The target is a Pyrobaculum protein annotated as "conserved within P. aerophilum", or possibly one domain of it.

Target sequence: MKYLVLYLKPCSKMPRDAYAYLGFQINNGKVKHLVATSRGLETVTSRCEECIFYKLASSSYVYGQPAIVGGKLKVIVSDNRAVRRLISQHLPQVVKVVEMRHTGLIITDRQREVLLSLANGHNLTTVARQNNVSKVAVYKMFKTALRKLSLILA

Starting minibinder sequence: SERERMLKAYKLMVRYRYKNNPTFKELFEKYADLIKAAYKFAVENKVDDEDIKEELILLKALYIVLKEKQ

Backbone model:
């Protein structure tokens, strides 16, 4: 199963000082975004019948919670024909699309064991020897696991 | 600085989602050991690679909030 990471232009009603995205609700053709700003927690309600985010979320294609990254709304969605069609129909709203396999959202048992070994006081050299790989490979495993963890918990 | 603002934002996000999103709470608790492991390694080895800068800031926020819950 494949996924897409979409970076979307935020709604025009989104405060310019919004720095964290905390959740959304969809009711009666509207999206209520909960965000953190310099003034505290705010809700932003928009009528988004032409919005790609509304269409993706209301059709249950969105995985996890969206995030604000570099002033854009990051969303993880299914990679299927219906989603690809929505993207093509709303290209001006889509800043970036990144393809990702389902394994990009799964921390493997090996990645887990490597991280736990590193946390238990084993250095890169020791972990590399125990796993019969290079230190560079162990460090790459760490970065991959961190990226996966960040996607899961963002 | 930008890093400080991003850390503040991620801490708010994590706290809010932990309180108000049961799926997030479950995943956060499921991965608590890995959060601690990754953060300990990153600090001890002064990990600062540019290509994981935002992930490291989020990791720090996750660790801070995790410690608040323990």
């Amino acid at each position: 199963m494949k996924y897409l990471v979409l970076y979307l232009k935020p709604c025009s009603k989104m405060p310019r000082d919004a720095y964290a995205y905390l959740g959304f609700q969809i009711n009666n053709g509207k999206v209520k975004h909960l965000v953190a700003t310099s003034r505290g927690l705010e809700t932003v309600t928009s009528r988004c019948e032409e919005c790609i985010f509304y269409k993706l979320a209301s059709s249950s294609y969105v995985y996890g919670q969206p995030a604000i990254v570099g002033g854009k709304l990051k969303v993880i969605v299914s990679d299927n024909r219906a989603v690809r069609r929505l993207i093509s129909q709303h290209l001006p709203q889509v800043v970036k699309v990144v393809e990702m396999r389902h394994t990009g959202l799964i921390i493997t048992d090996r990645q887990r064991e490597v991280l736990l070994s590193l946390a238990n006081g084993h250095n890169l050299t020791t972990v590399a020897r125990q796993n019969n790989v290079s230190k560079v490979a162990v460090y790459k495993m760490f970065k991959t696991a961190l990226r996966k963890l960040s996607l899961i918990l963002a | 600085s930008e890093r400080e603002r991003m850390l503040k934002a991620y801490k708010l996000m994590v706290r809010y989602r932990y309180k108000n999103n049961p799926t997030f709470k479950e995943l956060f608790e499921k991965y608590a050991d890995l959060i601690k492991a990754a953060y300990k390694f990153a600090v001890e080895n002064k990990v600062d690679d540019e290509d994981i800068k935002e992930e490291l800031i989020l990791l720090k926020a996750l660790y801070i909030v995790l410690k608040e819950k323990q």

Every structure and outcome here expresses how a predictive model sees the interface, and none is a laboratory measurement.

We begin with A38M, which leaves predicted binding essentially unchanged. Ala38, in the binder's second helix, only grazes the target's Leu115 and Phe142, whereas methionine reaches Phe142, Ala145 and Leu146. Meanwhile, binder Leu34 loses target Arg112 and binder Ile35 loses target Leu153, which may offset the gain. The starting design remains the parent, our best design so far.

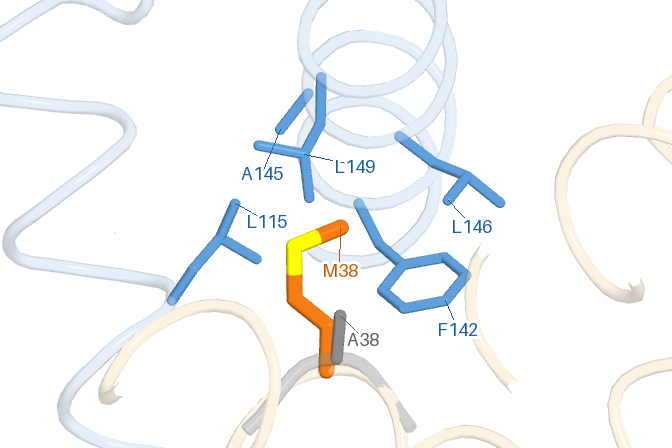
A38M among target Leu115, Phe142, Ala145 and Leu146, with the old side chain gray, the new one orange and target residues blue, as in all the close-ups. Here and below, any dashes link polar atoms that lie close in one sampled model; the text follows the consensus of the predictions, so the two can differ.

Next comes R17Q/F24L/I52A, and the predicted effect is negative. In the first helix, Arg17 hydrogen-bonds to the backbone of target Tyr21, Pro66 and Ala154; glutamine makes none of those bonds. Leu24 only brushes target Leu153, where phenylalanine sat firmly. In the binder's loop, Ala52 gives up isoleucine's hold on target Lys143, Leu146 and Arg147. Each substitution removes something, so we cannot single one out.

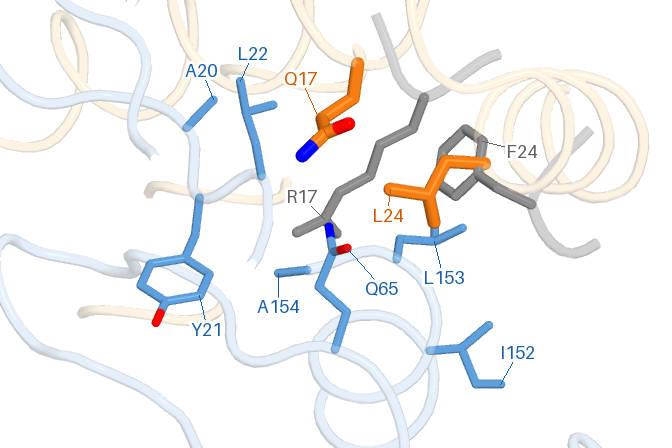
R17Q and F24L near target Tyr21, Gln65, Leu153 and Ala154.

With A9S/L27F/Y31W, the binder is less likely to bind, by the model. Ser9 stays against target Tyr19 and adds a hydrogen bond to its backbone, and Phe27 firms up a faint contact with target Ile152. Trp31 keeps target Leu149 and Ile152 but trades Ile107 for Leu153. Two bulkier rings in the second helix may fit awkwardly, but the contacts do not clearly explain the decline.

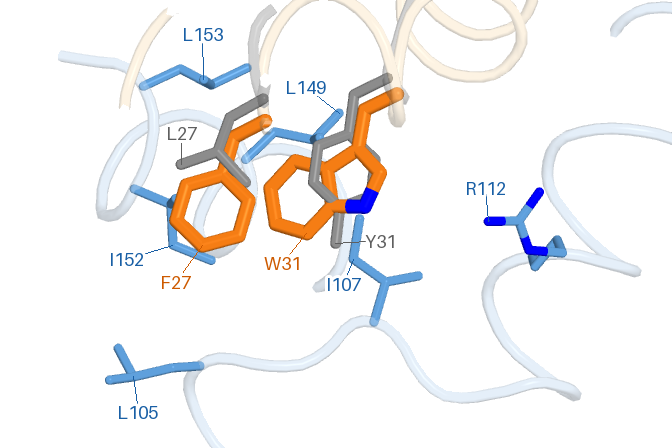
Y31W and L27F beside target Ile107, Leu149, Ile152 and Leu153.

L27I, on its own, is predicted to be harmless. Leucine lies at the fringe of target Ile152 and Leu153, and isoleucine settles against Leu153. This small rearrangement of nonpolar contact earns no advantage, and we keep the parent.

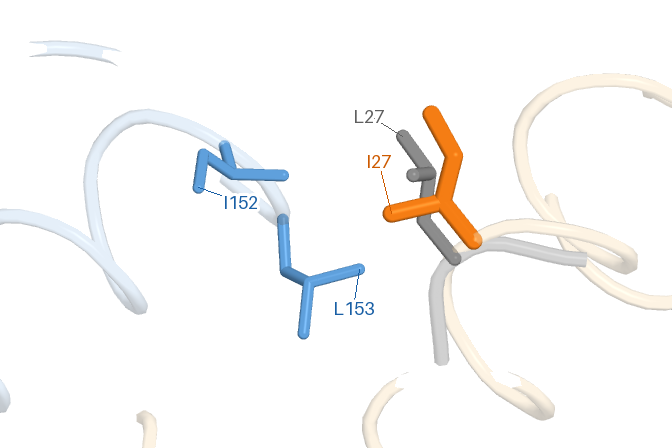
L27I next to target Ile152 and Leu153.

For Y16L, the modelled interface holds steady. Tyr16 rests on Leu22 and Leu34 in the target's strands, while the shorter leucine merely skims target Ala36. Elsewhere, binder Asp33 gains target Leu116 and binder Leu34 loses target Ile107. The tyrosine's contacts look useful, yet they appear dispensable.

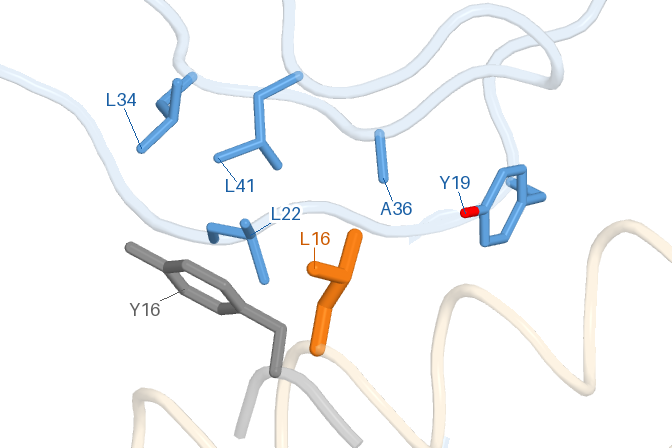
Y16L with target Leu22, Leu34 and Ala36.

In the third helix, L59R has a neutral predicted effect. Both side chains lie against target Leu146. Arginine's charge sits at the end of a hydrocarbon stem, which can plausibly stand in for leucine here.

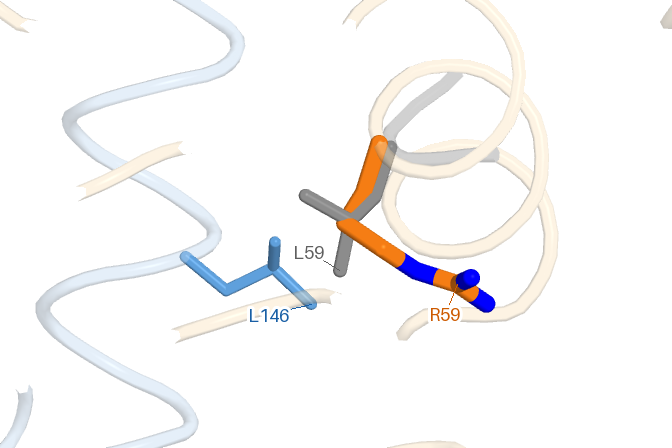
L59R alongside target Leu146.

L12W makes the binder about as likely to bind as the parent, by the model. Leu12 touches target Tyr19, whereas tryptophan meets target Leu22, Leu34 and Leu41. Farther away, binder Glu44 gains a hydrogen bond to target His122. A large ring suits that leucine patch chemically, but the new contacts bring no overall benefit, and the substitution is left behind.

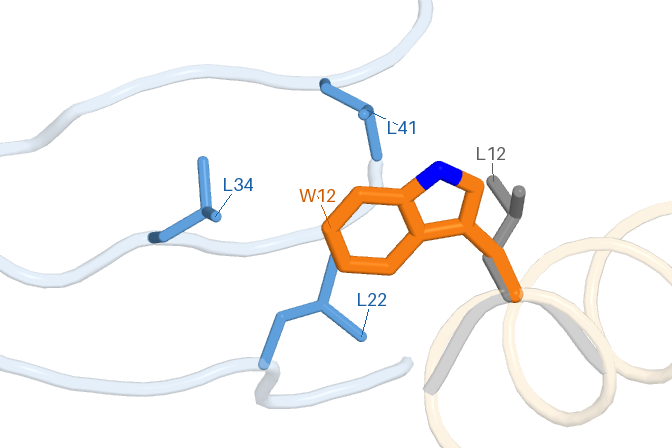
L12W at target Leu22, Leu34 and Leu41, with the old binder superimposed on the new pose.

Now take R17P/F24L/E54H, which is predicted to be harmless. Pro17 has no stable contact with the target, so arginine's backbone hydrogen bonds are gone. Leu24 shifts to target Gln65, and His54 loses glutamate's faint touch on target Val69. The contacts do not explain why this is tolerated, especially as proline usually disturbs a helix. Evidently the model can do without Arg17 in some combinations.

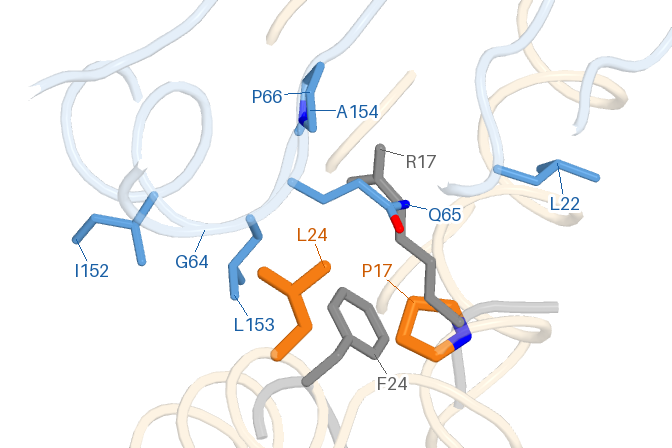
R17P and F24L near target Gln65, Pro66, Leu153 and Ala154.

With R17Q/I35M/L58Y, the modelled interface deteriorates. Gln17 stays beside target Gln65 but exchanges arginine's hydrogen bonds for one to the backbone of target Leu22. Met35 keeps isoleucine's contact with target Leu153. Tyr58 keeps target Ser150, leaves Ala154 and bonds to the backbone of Leu153. Binder Met13 also loses Ala154, so a looser hold on the target's last residue may contribute, although no substitution is isolated.

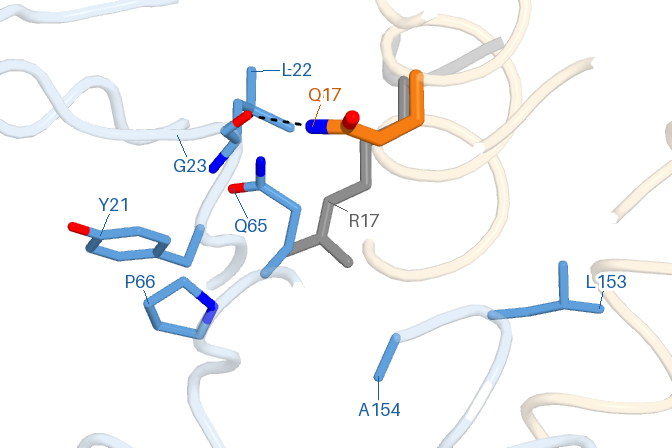
R17Q among target Tyr21, Leu22, Gln65, Pro66 and Ala154.

The predicted effect of F41Y is negligible. Phe41, in the second helix, nestles among target Leu118, Leu124, Tyr139 and Phe142. Tyrosine retains Leu118 and Phe142, which suggests that an aromatic ring still serves here while the hydroxyl adds nothing.

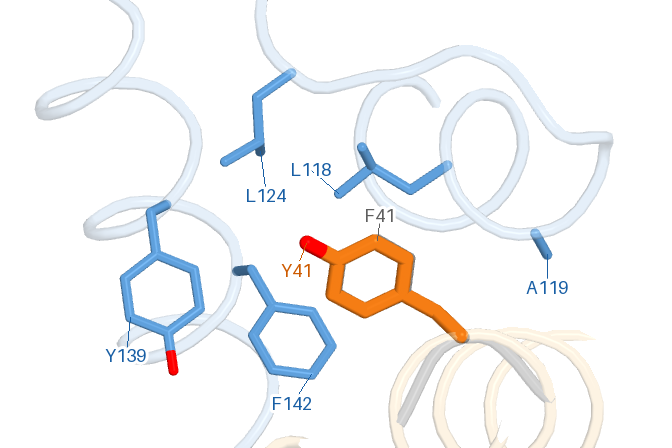
F41Y among target Leu118, Leu124, Tyr139 and Phe142, with the old binder superimposed on the new pose.

Y16I/F24L/D33E leaves the modelled interface about as good as before. Ile16 loses tyrosine's contacts, and Leu24 leaves target Leu153, only grazing Ile152. On the other hand, Glu33 reaches farther than aspartate, forming a salt bridge with target Arg112 and resting against Leu116. Gains and losses may cancel. Our parent is still the starting design.

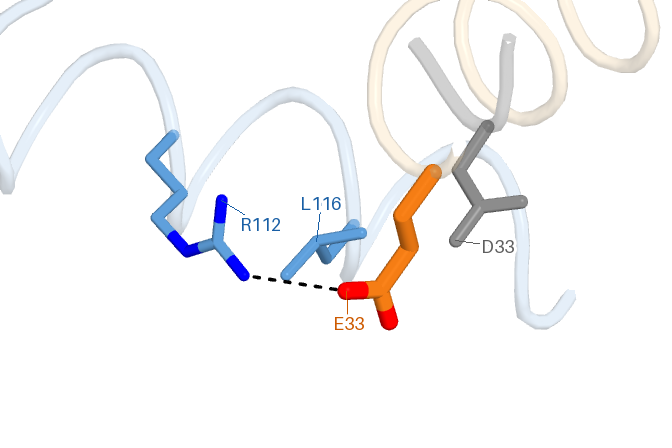
D33E facing target Arg112 and Leu116.

We turn to E55R, and the predicted effect is positive. Like glutamate, arginine in this third-helix position lies against target Leu146, Arg147 and Ser150. The differences appear elsewhere. In the binder's first helix, Glu2 and Met6 gain target Tyr19, and Arg5 gains target Ser38. Binder Asp51 and Ile52 both lose target Arg147, ending a salt bridge.

Placing a positive charge beside a target arginine is hardly an obvious move. The benefit may come from a shift in how the binder sits, since the local contacts do not explain it. This design becomes the parent.

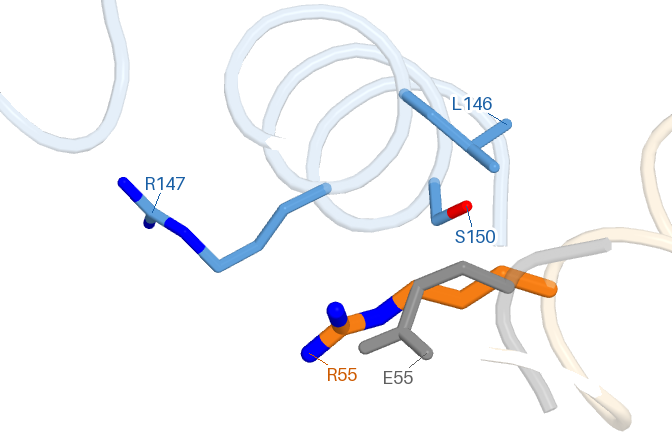
E55R against target Leu146, Arg147 and Ser150.

On that new parent, Y10F is predicted to be helpful. Tyr10 touches target Ala20, and phenylalanine touches both Ala20 and Tyr19. Only a hydroxyl has been removed, so a reasonable inference is that a purely nonpolar ring sits more comfortably against this target strand. We carry Y10F forward with E55R.

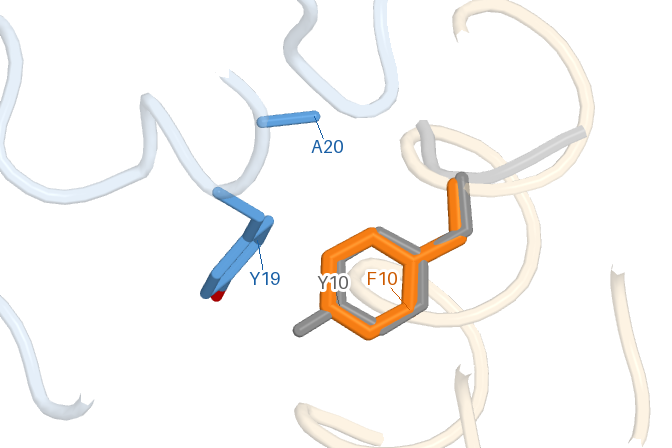
Y10F beside target Tyr19 and Ala20.

With A9F/F10I/N45Q, the modelled interface deteriorates sharply. In the parent, little Ala9 fits against target Tyr19, Ala36 and Thr37; phenylalanine keeps only Tyr19. Ile10 has no lasting target contact, and Gln45, like asparagine, just brushes target Leu124. Binder Glu2 and Arg5 also lose Tyr19, and Arg5 loses target Ser38. Extra bulk at position 9, the missing ring at position 10, or both may unseat the start of the helix. We keep the parent.

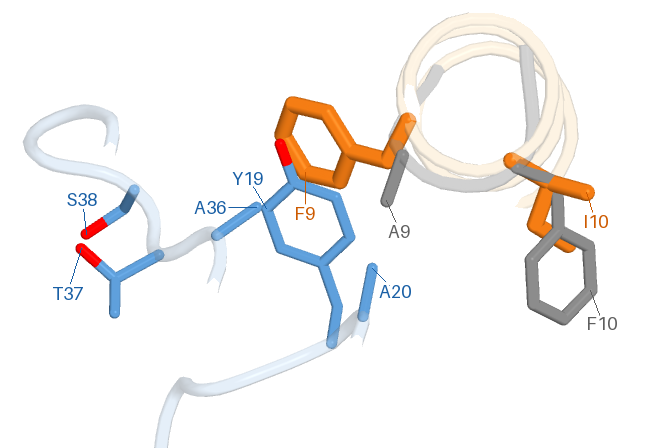
A9F and F10I near target Tyr19, Ala20, Ala36 and Thr37.

L62A, in the third helix, is predicted to be harmless. Even alanine still touches target Leu153. Around it, binder Phe28 and Arg17 gain contact with Leu153 as binder Ile35 loses it. The neighbours seem able to compensate for a smaller side chain, but there is no gain to carry forward.

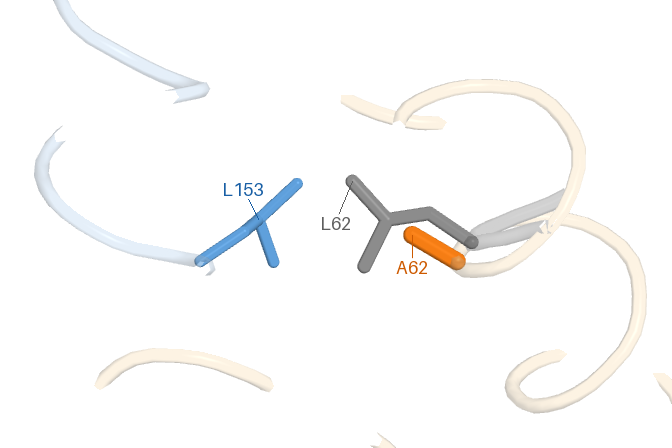
L62A next to target Leu153.

In the binder's loop, V47I makes no appreciable difference to predicted binding. Valine and isoleucine both rest against target Tyr139 and Phe142. Either branched, nonpolar side chain appears to suit this aromatic surface.

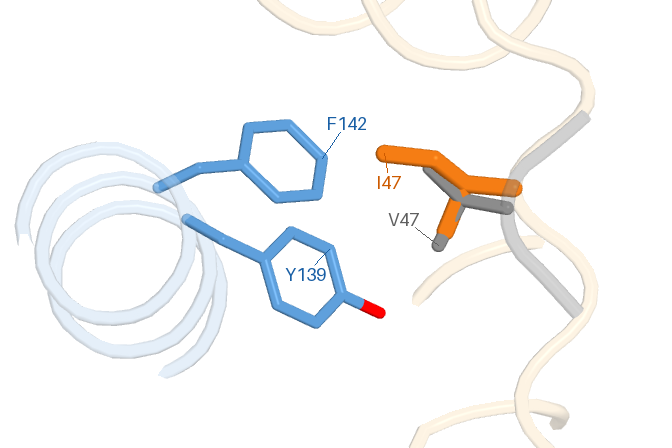
V47I against target Tyr139 and Phe142.

For A38L, the predicted effect is neutral. Leucine turns alanine's faint contacts with target Leu115 and Phe142 into solid ones and adds Ala145, while binder Leu34 loses target Leu116. As with methionine earlier, there is room for a larger side chain, but filling it is not enough by itself. The parent stays.

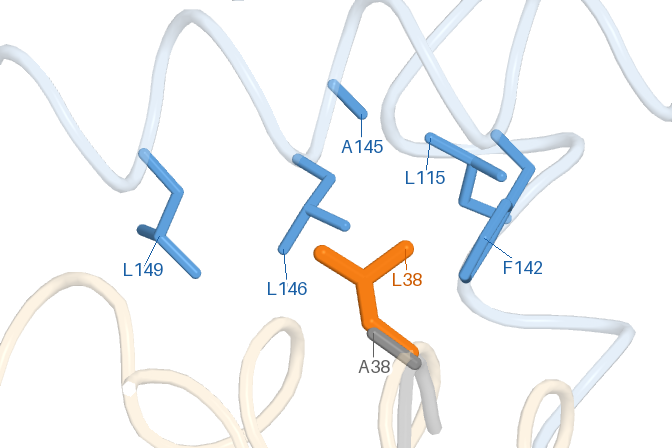
A38L among target Leu115, Phe142 and Ala145.

R17I makes the binder far less likely to bind, by the model. Isoleucine still touches target Gln65, but its side chain cannot donate the hydrogen bonds that arginine makes in this parent to the backbone of target Tyr21 and Ala154. Along the same helix, binder Glu2, Arg5 and Ala9 lose target Tyr19, Ser38 and Ala36, respectively.

This single substitution suggests that Arg17 helps seat the first helix in this parent. The proline combination was tolerated on the starting design, however, so missing hydrogen bonds cannot be the whole explanation. We keep arginine.

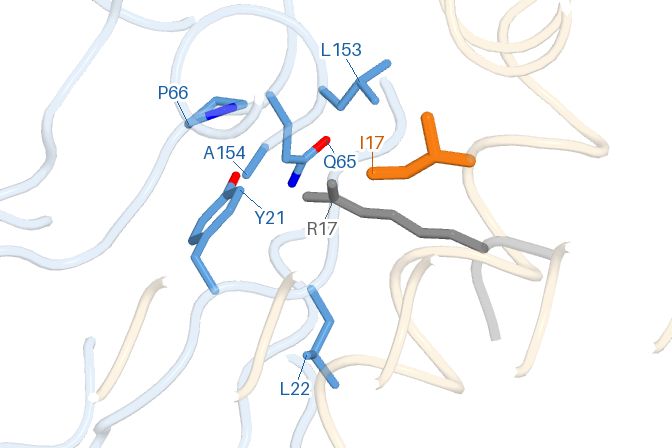
R17I near target Tyr21, Gln65 and Ala154.

With K8W/A38M/E44D, the modelled interface improves. Lys8 hydrogen-bonds to the backbone of target Ser38, whereas tryptophan lies against Gly40, whose lack of a side chain can let a flat ring approach closely. Met38 reaches into the nonpolar patch of target Phe142, Ala145, Leu146 and Leu149. Asp44 gives up glutamate's marginal contact with target Gly121 and His122. Elsewhere, binder Leu12 gains target Leu41 as binder Tyr16 loses it, and Arg17 regains its bond to target Pro66.

A38M alone was neutral on the starting design, so we cannot credit it, or either companion, separately. All three are carried forward.

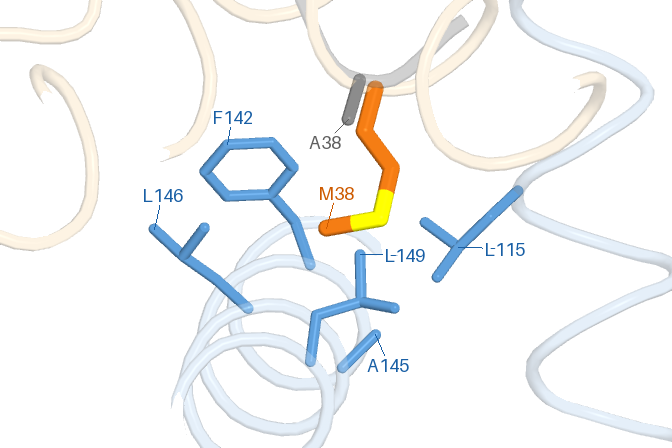
A38M among target Phe142, Ala145, Leu146 and Leu149.

That gives us the best design of the run, K8W/Y10F/A38M/E44D/E55R. It is predicted to be far more likely to bind than the starting design, and the model is confident about its interface.

Final sequence: SERERMLWAFKLMVRYRYKNNPTFKELFEKYADLIKAMYKFAVDNKVDDEDIKERLILLKALYIVLKEKQ

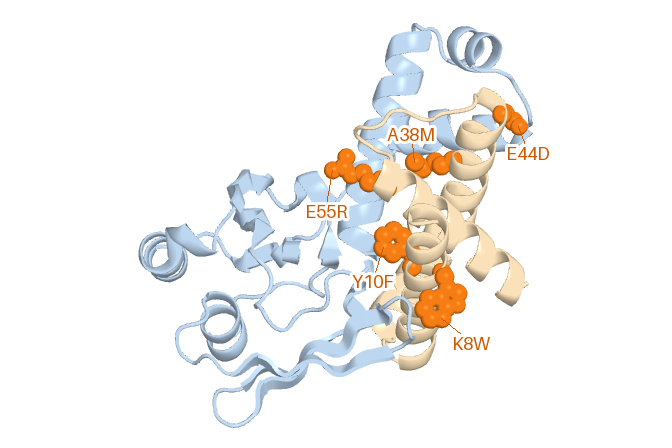
The whole final complex, with the target pale blue, the binder pale orange and side chains that differ from the start as orange spheres.

So what does this target want from a binder? Along its strands, the predictions favor a first helix lying close against target Tyr19 and Ala20, with a small alanine at binder position 9 and a phenylalanine ring at position 10. They favor Arg17 reaching the target's backbone, and they accommodate Trp8 against target Gly40.

Along the target's helices, the predictions favor a broad nonpolar face. Binder Tyr31, Leu34, Met38 and Phe41 cover a surface running from target Ile107 and Leu115 to Phe142, Leu149 and Ile152. Binder Ile52 and Leu56 meet target Leu146, while the acidic loop residues Asp49 and Asp51 pair with target Lys143, although the acids were never varied. At binder position 55, arginine is favored over glutamate.

The clearest thing to avoid, according to the predictions, is isoleucine at binder position 17. Glutamine there, bulk at position 9 with loss of the ring at 10, larger rings at 27 and 31, and alanine at 52 also deserve caution, though each appeared only in combinations. Binder positions 12, 16, 47, 59 and 62 tolerate the replacements tried, and simply adding contacts often brings no predicted gain. Above all, the improvements in this run go along with more of the first helix meeting the target, and the largest setbacks with that helix slipping away.